Nanobody mutations against a stress-response A/B barrel protein

The target is a stress-response A/B barrel domain-containing protein from Pseudonocardiaceae: MPYLVTRVRSALSVEEIARVFYGVLSGTKVEFGKLESGNDPFDQFEVKPDFSVVALSDKNIGSWAVQLYVFDEGADRRTELHSVYHTLLERAISGTKNTYSKSVGEKRAQEVVAALRAADPEVIVV

The starting binder is a nanobody (VHH) of 119 residues: QVQLQESGGGLVQAGGSLRLSCAASGSIYIFDIMGWYRQAPGKEREFVAAISDDGRTNYRDSVKGRFTISRDNAKNTVYLQMNSLKPEDTAVYYCAARRRKLLGYDAYWGQGTQVTVSS

Predicted complex (target, then binder):
């Protein structure tokens, strides 16, 4: 599945960033899941996040998925929001149920960024 | 079903060059990481080089400066330019690709291509 990445840097703690993410995206049809790190042959290529989670909506139309990765780099936290979506071809094959919208996912990610900026006015969008 | 097909291996004299290619078929996704591993007889498979979809690279120390990894996202293809080859580079070279999933990753492996560097 393709994804769009939004990167920010914030002085908020890992826990504060996580609380913003949960607070913005919580809802009746939203679930949160663990992002697993399994037997990845490229494990040495990537730095492990200090925190990660995915938020998933369960809708017939306009479902979205947003992944959060937080890296504590000492002076600040490098934070990545990955809005994961299905292409037009994938949606044609699978239908709209259980498929994730690019535009809705991006909008939800931007809502998290806005909340991070409200909690940390010096947040940098990269 | 995803398939990785390596090409470009062969026999070369020490100091020579080879260019490996690995094309992915059967995927409608761009892989977030593509790369190369190698395995010499009686040895463990070892990392050689990797490149992300945004162009970030990583190399095994012993190949830095001699090998260059690149990719063509439109063709779902990764390349390994191998210069100043040494007998120690003799191995079967395997293409590997990673696809980001919602929860975790899928990994794919090629069949391997033999590289033999004679002294």
């Amino acid at each position: 599945m393709p994804y769009l990445v939004t990167r920010v840097r914030s002085a908020l703690s890992v826990e504060e960033i996580a609380r913003v993410f949960y607070g913005v995206l919580s809802g009746t049809k939203v679930e949160f899941g663990k992002l697993e790190s399994g037997n990845d042959p490229f494990d040495q290529f990537e730095v492990k996040p200090d925190f990660s989670v995915v938020a998933l909506s369960d809708k017939n139309i306009g479902s979205w998925a947003v992944q959060l990765y937080v890296f504590d780099e000492g002076a600040d936290r490098r934070t990545e929001l990955h809005s994961v979506y299905h292409t037009l071809l994938e949606r044609a094959i699978s239908g709209t149920k259980n498929t994730y919208s690019k535009s809705v996912g991006e909008k939800r990610a931007q809502e998290v960024v806005a909340a991070l900026r409200a909690a940390d006015p010096e947040v940098i969008v990269v | 079903q995803v398939q990785l097909q390596e090409s470009g291996g062969g026999l070369v004299q020490a100091g020579g060059s080879l260019r490996l290619s690995c094309a992915a078929s059967g995927s409608i996704y761009i892989f977030d990481i593509m790369g190369w591993y190698r395995q010499a007889p009686g040895k463990e498979r070892e990392f050689v080089a990797a490149i992300s979809d945004d162009g970030r690279t990583n190399y095994r120390d012993s190949v830095k400066g001699r090998f260059t990894i690149s990719r063509d996202n439109a063709k779902n293809t990764v390349y390994l330019q191998m210069n100043s080859l040494k007998p120690e580079d003799t191995a079967v070279y395997y293409c590997a690709a990673r696809r980001r999933k919602l929860l975790g990753y899928d990994a794919y492996w090629g069949q391997g291509t033999q590289v033999t560097v004679s002294s």

The site on the target includes strand residues Tyr3, Val54, Leu56, Gln67, His82 and Val84, along with Met1, Glu90 and Tyr100. It also takes in a loop running from Lys34 to Glu46, where hydrophobic Pro41, Phe42 and Phe45 lie among acidic residues such as Asp40 and Glu46.

Every structure and binding effect described here is computed rather than measured. Numbering is sequential along each chain and follows no antibody scheme. Each step mutates the incumbent, the best design so far, and is compared with it.

1. What verdict would you give Arg56 to Leu, Arg100 to Trp and Leu103 to Gln, made together? Unfavourable; predicted binding goes down. In the incumbent, Arg100 of CDR3 lies against target Tyr3 and hydrogen-bonds to target Tyr69 and His82, while binder Arg56 and Leu103 only graze the surface. The variant cannot be placed reliably on the target. Tryptophan may be unable to reproduce arginine's hydrogen bonds, but the blame cannot be assigned to one mutation.

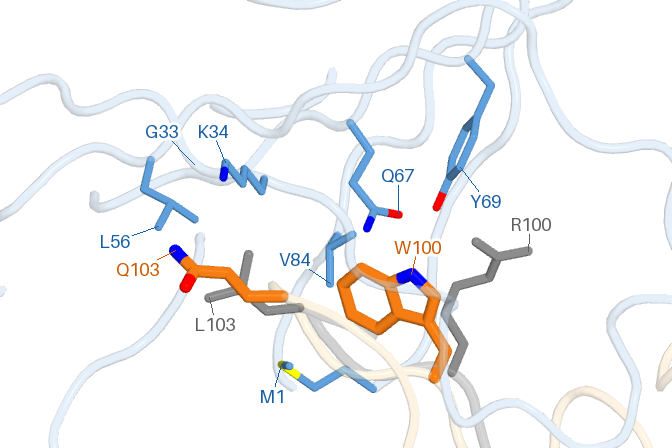
Arg100 to Trp and Leu103 to Gln, with old side chains in gray, new ones in orange, and target residues including Met1, Leu56, Gln67 and Tyr69 in blue. Each close-up shows one of several predicted models, with close polar atoms joined by dashes; the discussion ignores those that don't recur across predictions.

2. Please excuse the basic question, but what do Asp32 to Ser, Met34 to Thr and Lys101 to Arg do to affinity? They reduce it, by prediction. In the incumbent's CDR1, Asp32 sits near the similarly charged target Glu46, and Met34 brushes target Phe42. In CDR3, Lys101 bonds to target Gln67 through its backbone, which arginine could also do. No dependable bound arrangement emerges, and these contacts do not explain why.

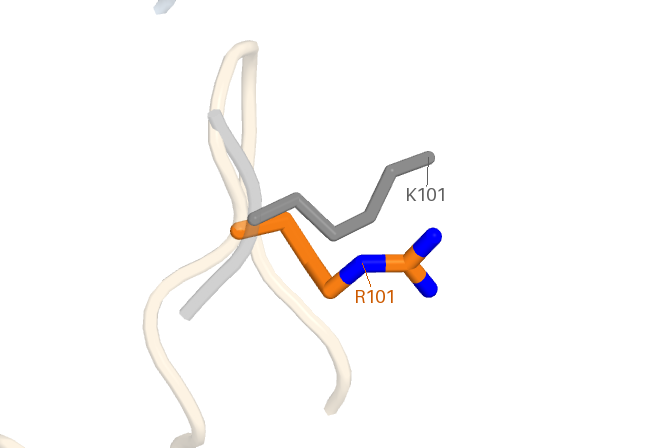
Lys101 to Arg, with no target residue close enough to be drawn.

3. Does Asp32 to Ile alone bring about stronger binding than the incumbent's? No, predicted binding weakens. Removing a negative charge near target Glu46 might be expected to relieve repulsion, yet the variant's position on the target becomes uncertain. Perhaps aspartate helps shape CDR1, though the contacts offer no evidence for that.

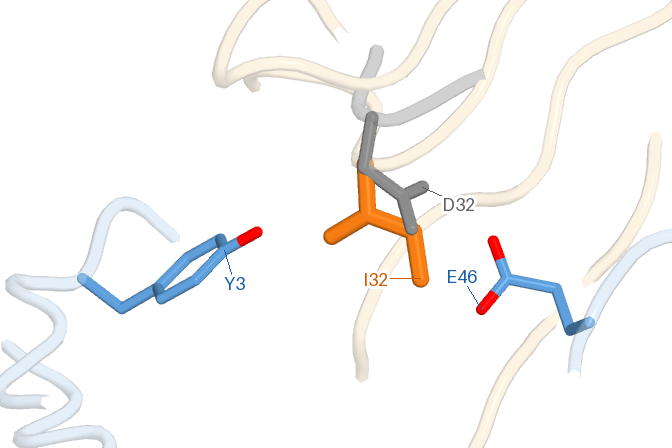
Asp32 to Ile, with target Tyr3 and Glu46.

4. Could Leu102 to Val give the binder a tighter hold on the target? Yes, a tighter hold is predicted, and this variant becomes the incumbent. In CDR3, leucine rests against target Leu56, Val84 and Tyr100, with its backbone hydrogen-bonded to target Gln67. Valine keeps all of this except the Val84 contact.

Elsewhere, binder Arg100 and Leu103 gain backbone-to-backbone hydrogen bonds with target Met1 and Glu36, respectively. Binder Phe47 meets target Phe42, while binder Tyr29 leaves target Met1. The shorter hydrophobic side chain plausibly lets the CDR3 backbone settle closer.

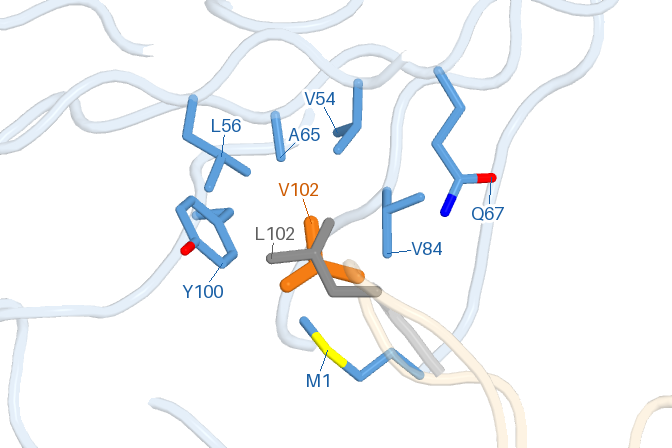
Leu102 to Val, with target residues including Leu56, Gln67, Val84 and Tyr100.

5. Would the Arg100 to His variant bind less well than the incumbent? Yes, far less well in the prediction. Besides its backbone bond to target Met1, this arginine now hydrogen-bonds to target Tyr3, Gln67, Tyr69 and His82 and leans on Tyr3 and His82. The histidine variant yields no trustworthy complex. In this version of CDR3, a shorter side chain may fail to reach enough of those polar partners.

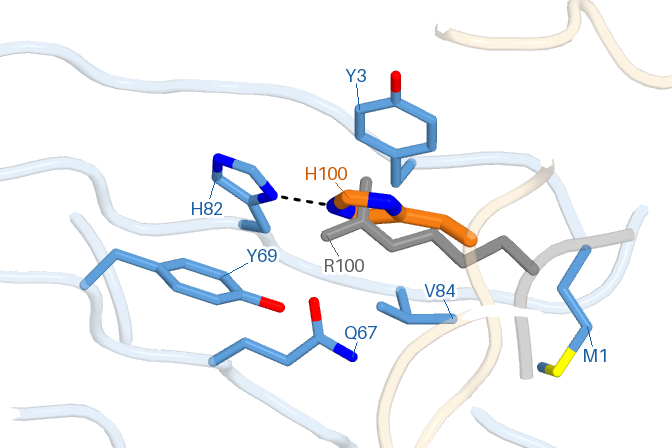
Arg100 to His, with target Met1, Tyr3, Gln67, Tyr69, His82 and Val84.

6. What verdict would you give Arg98 to Ser? Unfavourable; computed binding goes down. Arg98 in CDR3 forms salt bridges with target Asp40 and Glu46 and lies against target Phe42. Its positive tip and long hydrocarbon stem suit a loop that is both acidic and aromatic. Serine offers neither, a likely reason for the loss, although the variant's own contacts are uncertain.

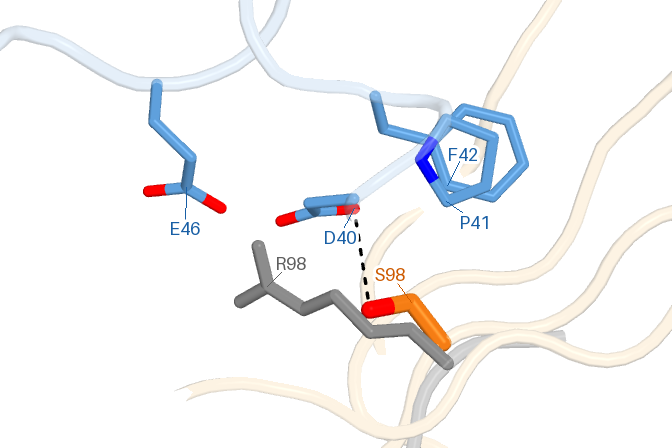
Arg98 to Ser, with target Asp40, Pro41, Phe42 and Glu46.

7. What does Ala96 to Phe do to affinity for the target? It reduces predicted affinity sharply. Ala96, at the base of CDR3, already touches target Phe42 with only a methyl group for a side chain. A phenyl ring probably claims space that the target's ring needs, and no clear binding position is found.

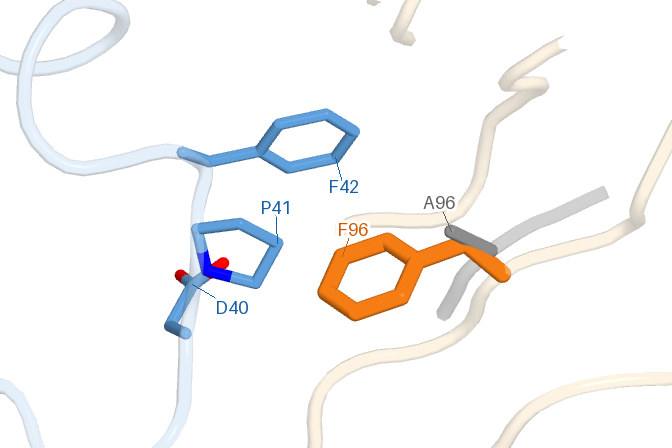
Ala96 to Phe, with target Asp40, Pro41 and Phe42.

8. Do Ile28 to Leu, Gly35 to Ile and Ala97 to Met bring about stronger binding? No, modelled binding weakens greatly. Binder Ile28 in CDR1 contacts target Leu89, while binder Gly35 and Ala97 skim target Phe42. Enlarging both small residues may crowd that ring or disturb the nanobody's own packing. With simultaneous mutations and no reliable structure of the complex, the cause stays open.

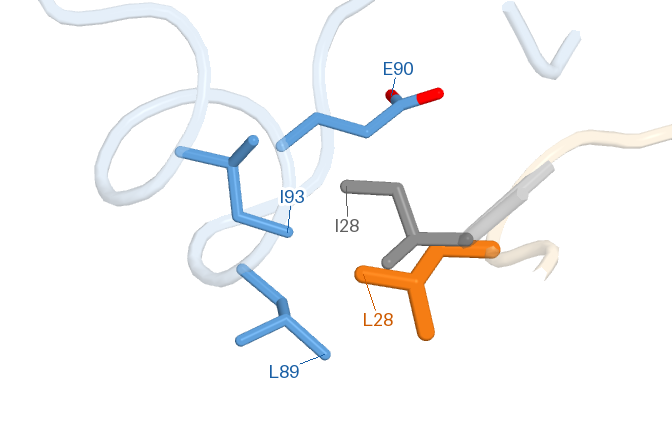
Ile28 to Leu, with target Leu89, Glu90 and Ile93.

9. Could Arg56 to Glu tighten the binder's hold? No, a looser hold is expected. Neither residue at this CDR2 position makes lasting contact with the target, though binder Phe47 loses its contact with target Phe42. Direct contacts explain little here. Turning a positive charge negative may be unfavourable at a distance, given the acidic target loop.

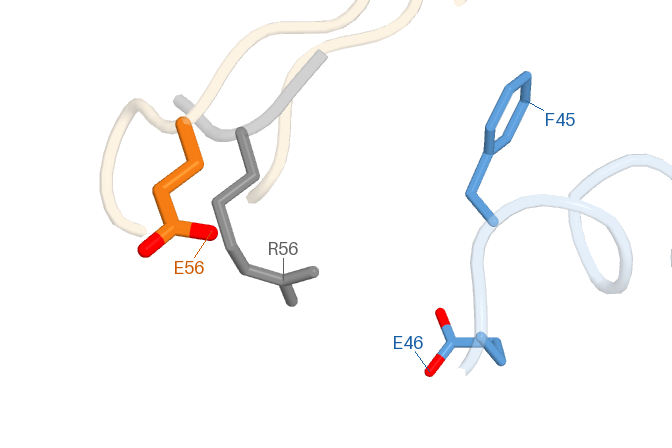
Arg56 to Glu, with target Phe45 and Glu46.

10. Would a variant with Val102 to Trp and Tyr105 to Val bind less well than the incumbent? Yes, much less well, as computed. Binder Val102 fits against target Leu56 and Tyr100 and bonds through its backbone to target Gln67, while binder Tyr105 rests on target Asp40. How the variant would sit is unresolved. Tryptophan may be too bulky for valine's place, but losing the tyrosine ring could also matter.

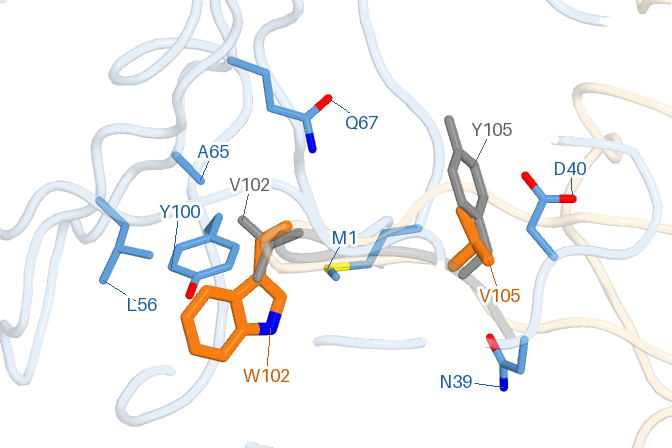
Val102 to Trp and Tyr105 to Val, with target residues including Asp40, Leu56, Gln67 and Tyr100.

11. What is the verdict on Gly35 to Ala with Gly104 to Ala? Strongly unfavourable; predicted binding goes far down. Gly35 in CDR1 lightly touches target Phe42, as Gly104 in CDR3 does target Glu36. Adding just a methyl group to each leaves no convincing complex. One or both positions may need glycine's small size or its backbone freedom.

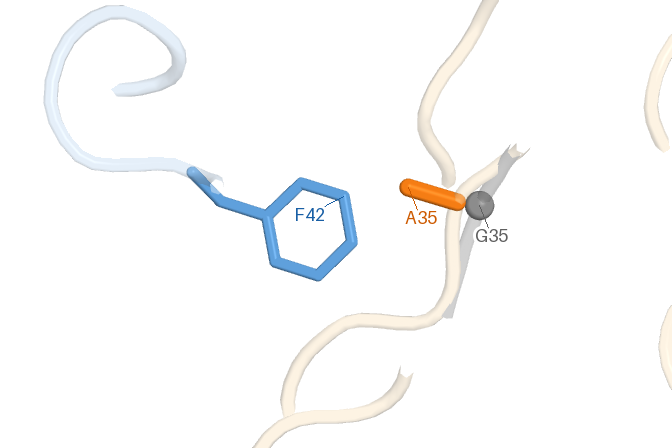
Gly35 to Ala, with the variant laid onto the earlier design's pose and target Phe42 drawn.

12. Another basic question: what do Asp32 to Leu, Thr57 to Ala and Arg100 to Asn do to affinity? They are predicted to reduce it greatly. Binder Asp32 and Thr57 have no consistent target partner in the incumbent, whereas Arg100 hydrogen-bonds to target Met1, Tyr3, Gln67, Tyr69 and His82. Asparagine's short reach is a reasonable suspect, but the mutations are not separated and the new contacts cannot be established.

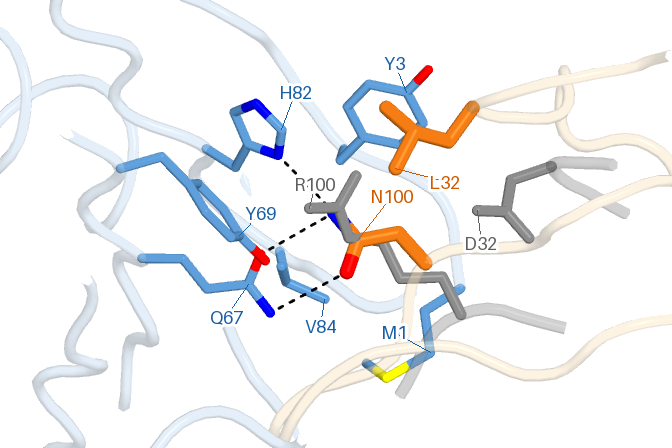
Arg100 to Asn and Asp32 to Leu, with target residues including Tyr3, Gln67, Tyr69 and His82.

13. Do Ile33 to Arg and Lys101 to Gly bring about stronger binding than the incumbent's? Yes, stronger binding is predicted, and both are carried forward. In CDR1, Arg33 keeps isoleucine's contact with target Phe42 and adds a salt bridge to target Glu46. In CDR3, Lys101 by now only brushes target Met1 and Gln67, whereas Gly101 makes a backbone hydrogen bond to Gln67.

Binder Tyr29 also regains target Met1, while binder Phe47 and Arg100 stop packing against target Phe42 and His82, respectively. Charge pairing and a more pliable backbone may both contribute, but neither mutation can be credited alone.

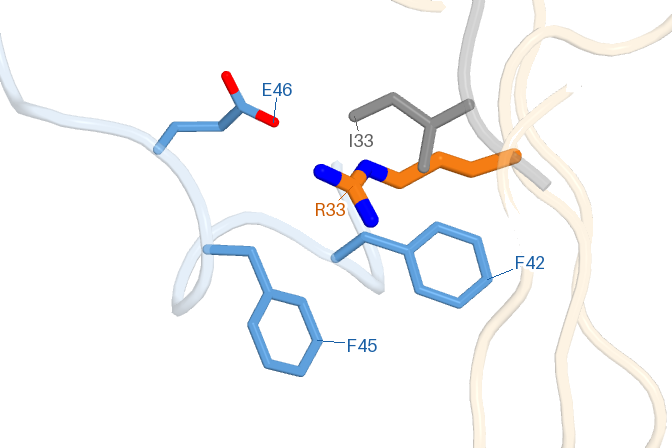
Ile33 to Arg, with target Phe42, Phe45 and Glu46.

14. Could Arg100 to His, Leu103 to Tyr and Ala107 to Val give a tighter hold? Yes, the modelled hold is tighter, and all three CDR3 mutations enter the incumbent. His100 keeps arginine's backbone bond to target Met1, packing with Tyr3 and hydrogen bond to Gln67. It loses target Val84 and rests against target His82 in place of hydrogen-bonding to it.

Tyr103 retains the backbone bond to target Glu36 and adds packing with target Val54 and Leu56. Val107 touches target Asp40 as well as alanine's partner, Pro41. Binder Val102 gains target Met1, while binder Ile28 and Ala96 lose target Glu90 and Pro41, respectively. Histidine alone fares badly in step 5, so the added packing, or the mutations from step 13, may be what accommodates it here.

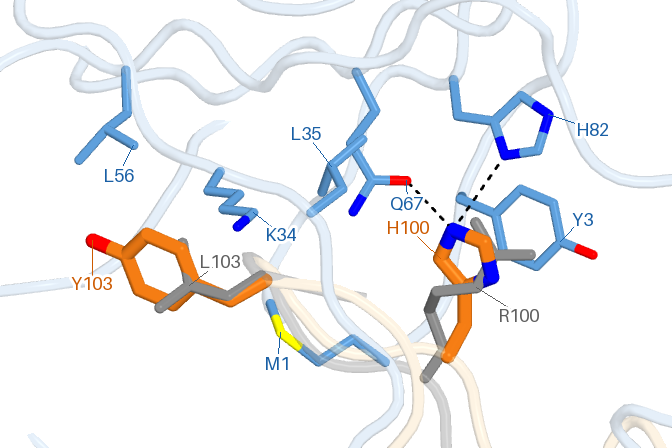
Arg100 to His and Leu103 to Tyr, with target residues including Met1, Tyr3, Leu56, Gln67 and His82.

15. Would the Arg33 to Ser variant bind less well than the incumbent? Yes, it is expected to bind less well, so arginine stays. Serine still contacts target Phe42, but the salt bridge to target Glu46 disappears. Because this mutation comes alone, it suggests that the charge pair contributes to the gain in step 13.

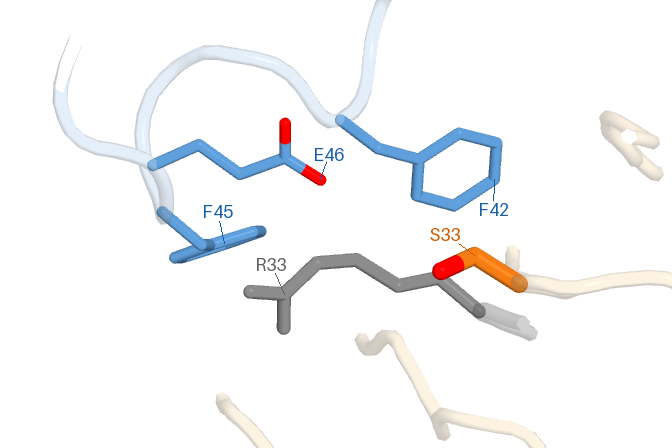
Arg33 to Ser, with target Phe42, Phe45 and Glu46.

The best design overall comes from step 14 and carries Ile33 to Arg, Arg100 to His, Lys101 to Gly, Leu102 to Val, Leu103 to Tyr and Ala107 to Val. It is predicted to bind far better than the starting nanobody, with moderate confidence in the modelled interface.

Its sequence is: QVQLQESGGGLVQAGGSLRLSCAASGSIYIFDRMGWYRQAPGKEREFVAAISDDGRTNYRDSVKGRFTISRDNAKNTVYLQMNSLKPEDTAVYYCAARRHGVYGYDVYWGQGTQVTVSS

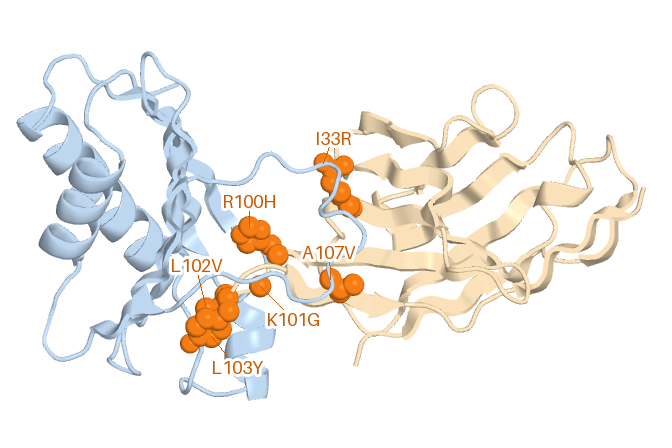
The whole final complex, with the target in pale blue, the binder in pale orange, and side chains that differ from the start as orange spheres.

What does this target want from a binder? At its acidic, aromatic loop, the predictions favour arginine at binder positions 33 and 98. Both lie against target Phe42 and pair with Glu46, and Arg98 also pairs with target Asp40. Around them, binder Ala50 and Ala96 meet target Phe42, binder Tyr37, Val107 and Trp109 meet target Pro41, and binder Phe47 and Asn58 meet target Phe45.

Across the strands and neighbouring loops, the predictions favour a CDR3 whose backbone at positions 100 to 103 hydrogen-bonds to target Met1, Gln67 and Glu36, with compact, hydrophobic valine at 102. Binder His100, Gly101, Tyr103 and Val107 are supported only in combination with other mutations. Binder Tyr29 adds contacts with target Met1, Pro2 and Glu90.

In the binder, the predictions argue against bulk at 96, serine in place of Arg33 or Arg98, glutamate at 56, isoleucine at 32, and histidine at 100 without its accompanying mutations. Less certainly, since these changes come in groups, they favour keeping glycine at 35 and 104 and avoiding a large ring at 102.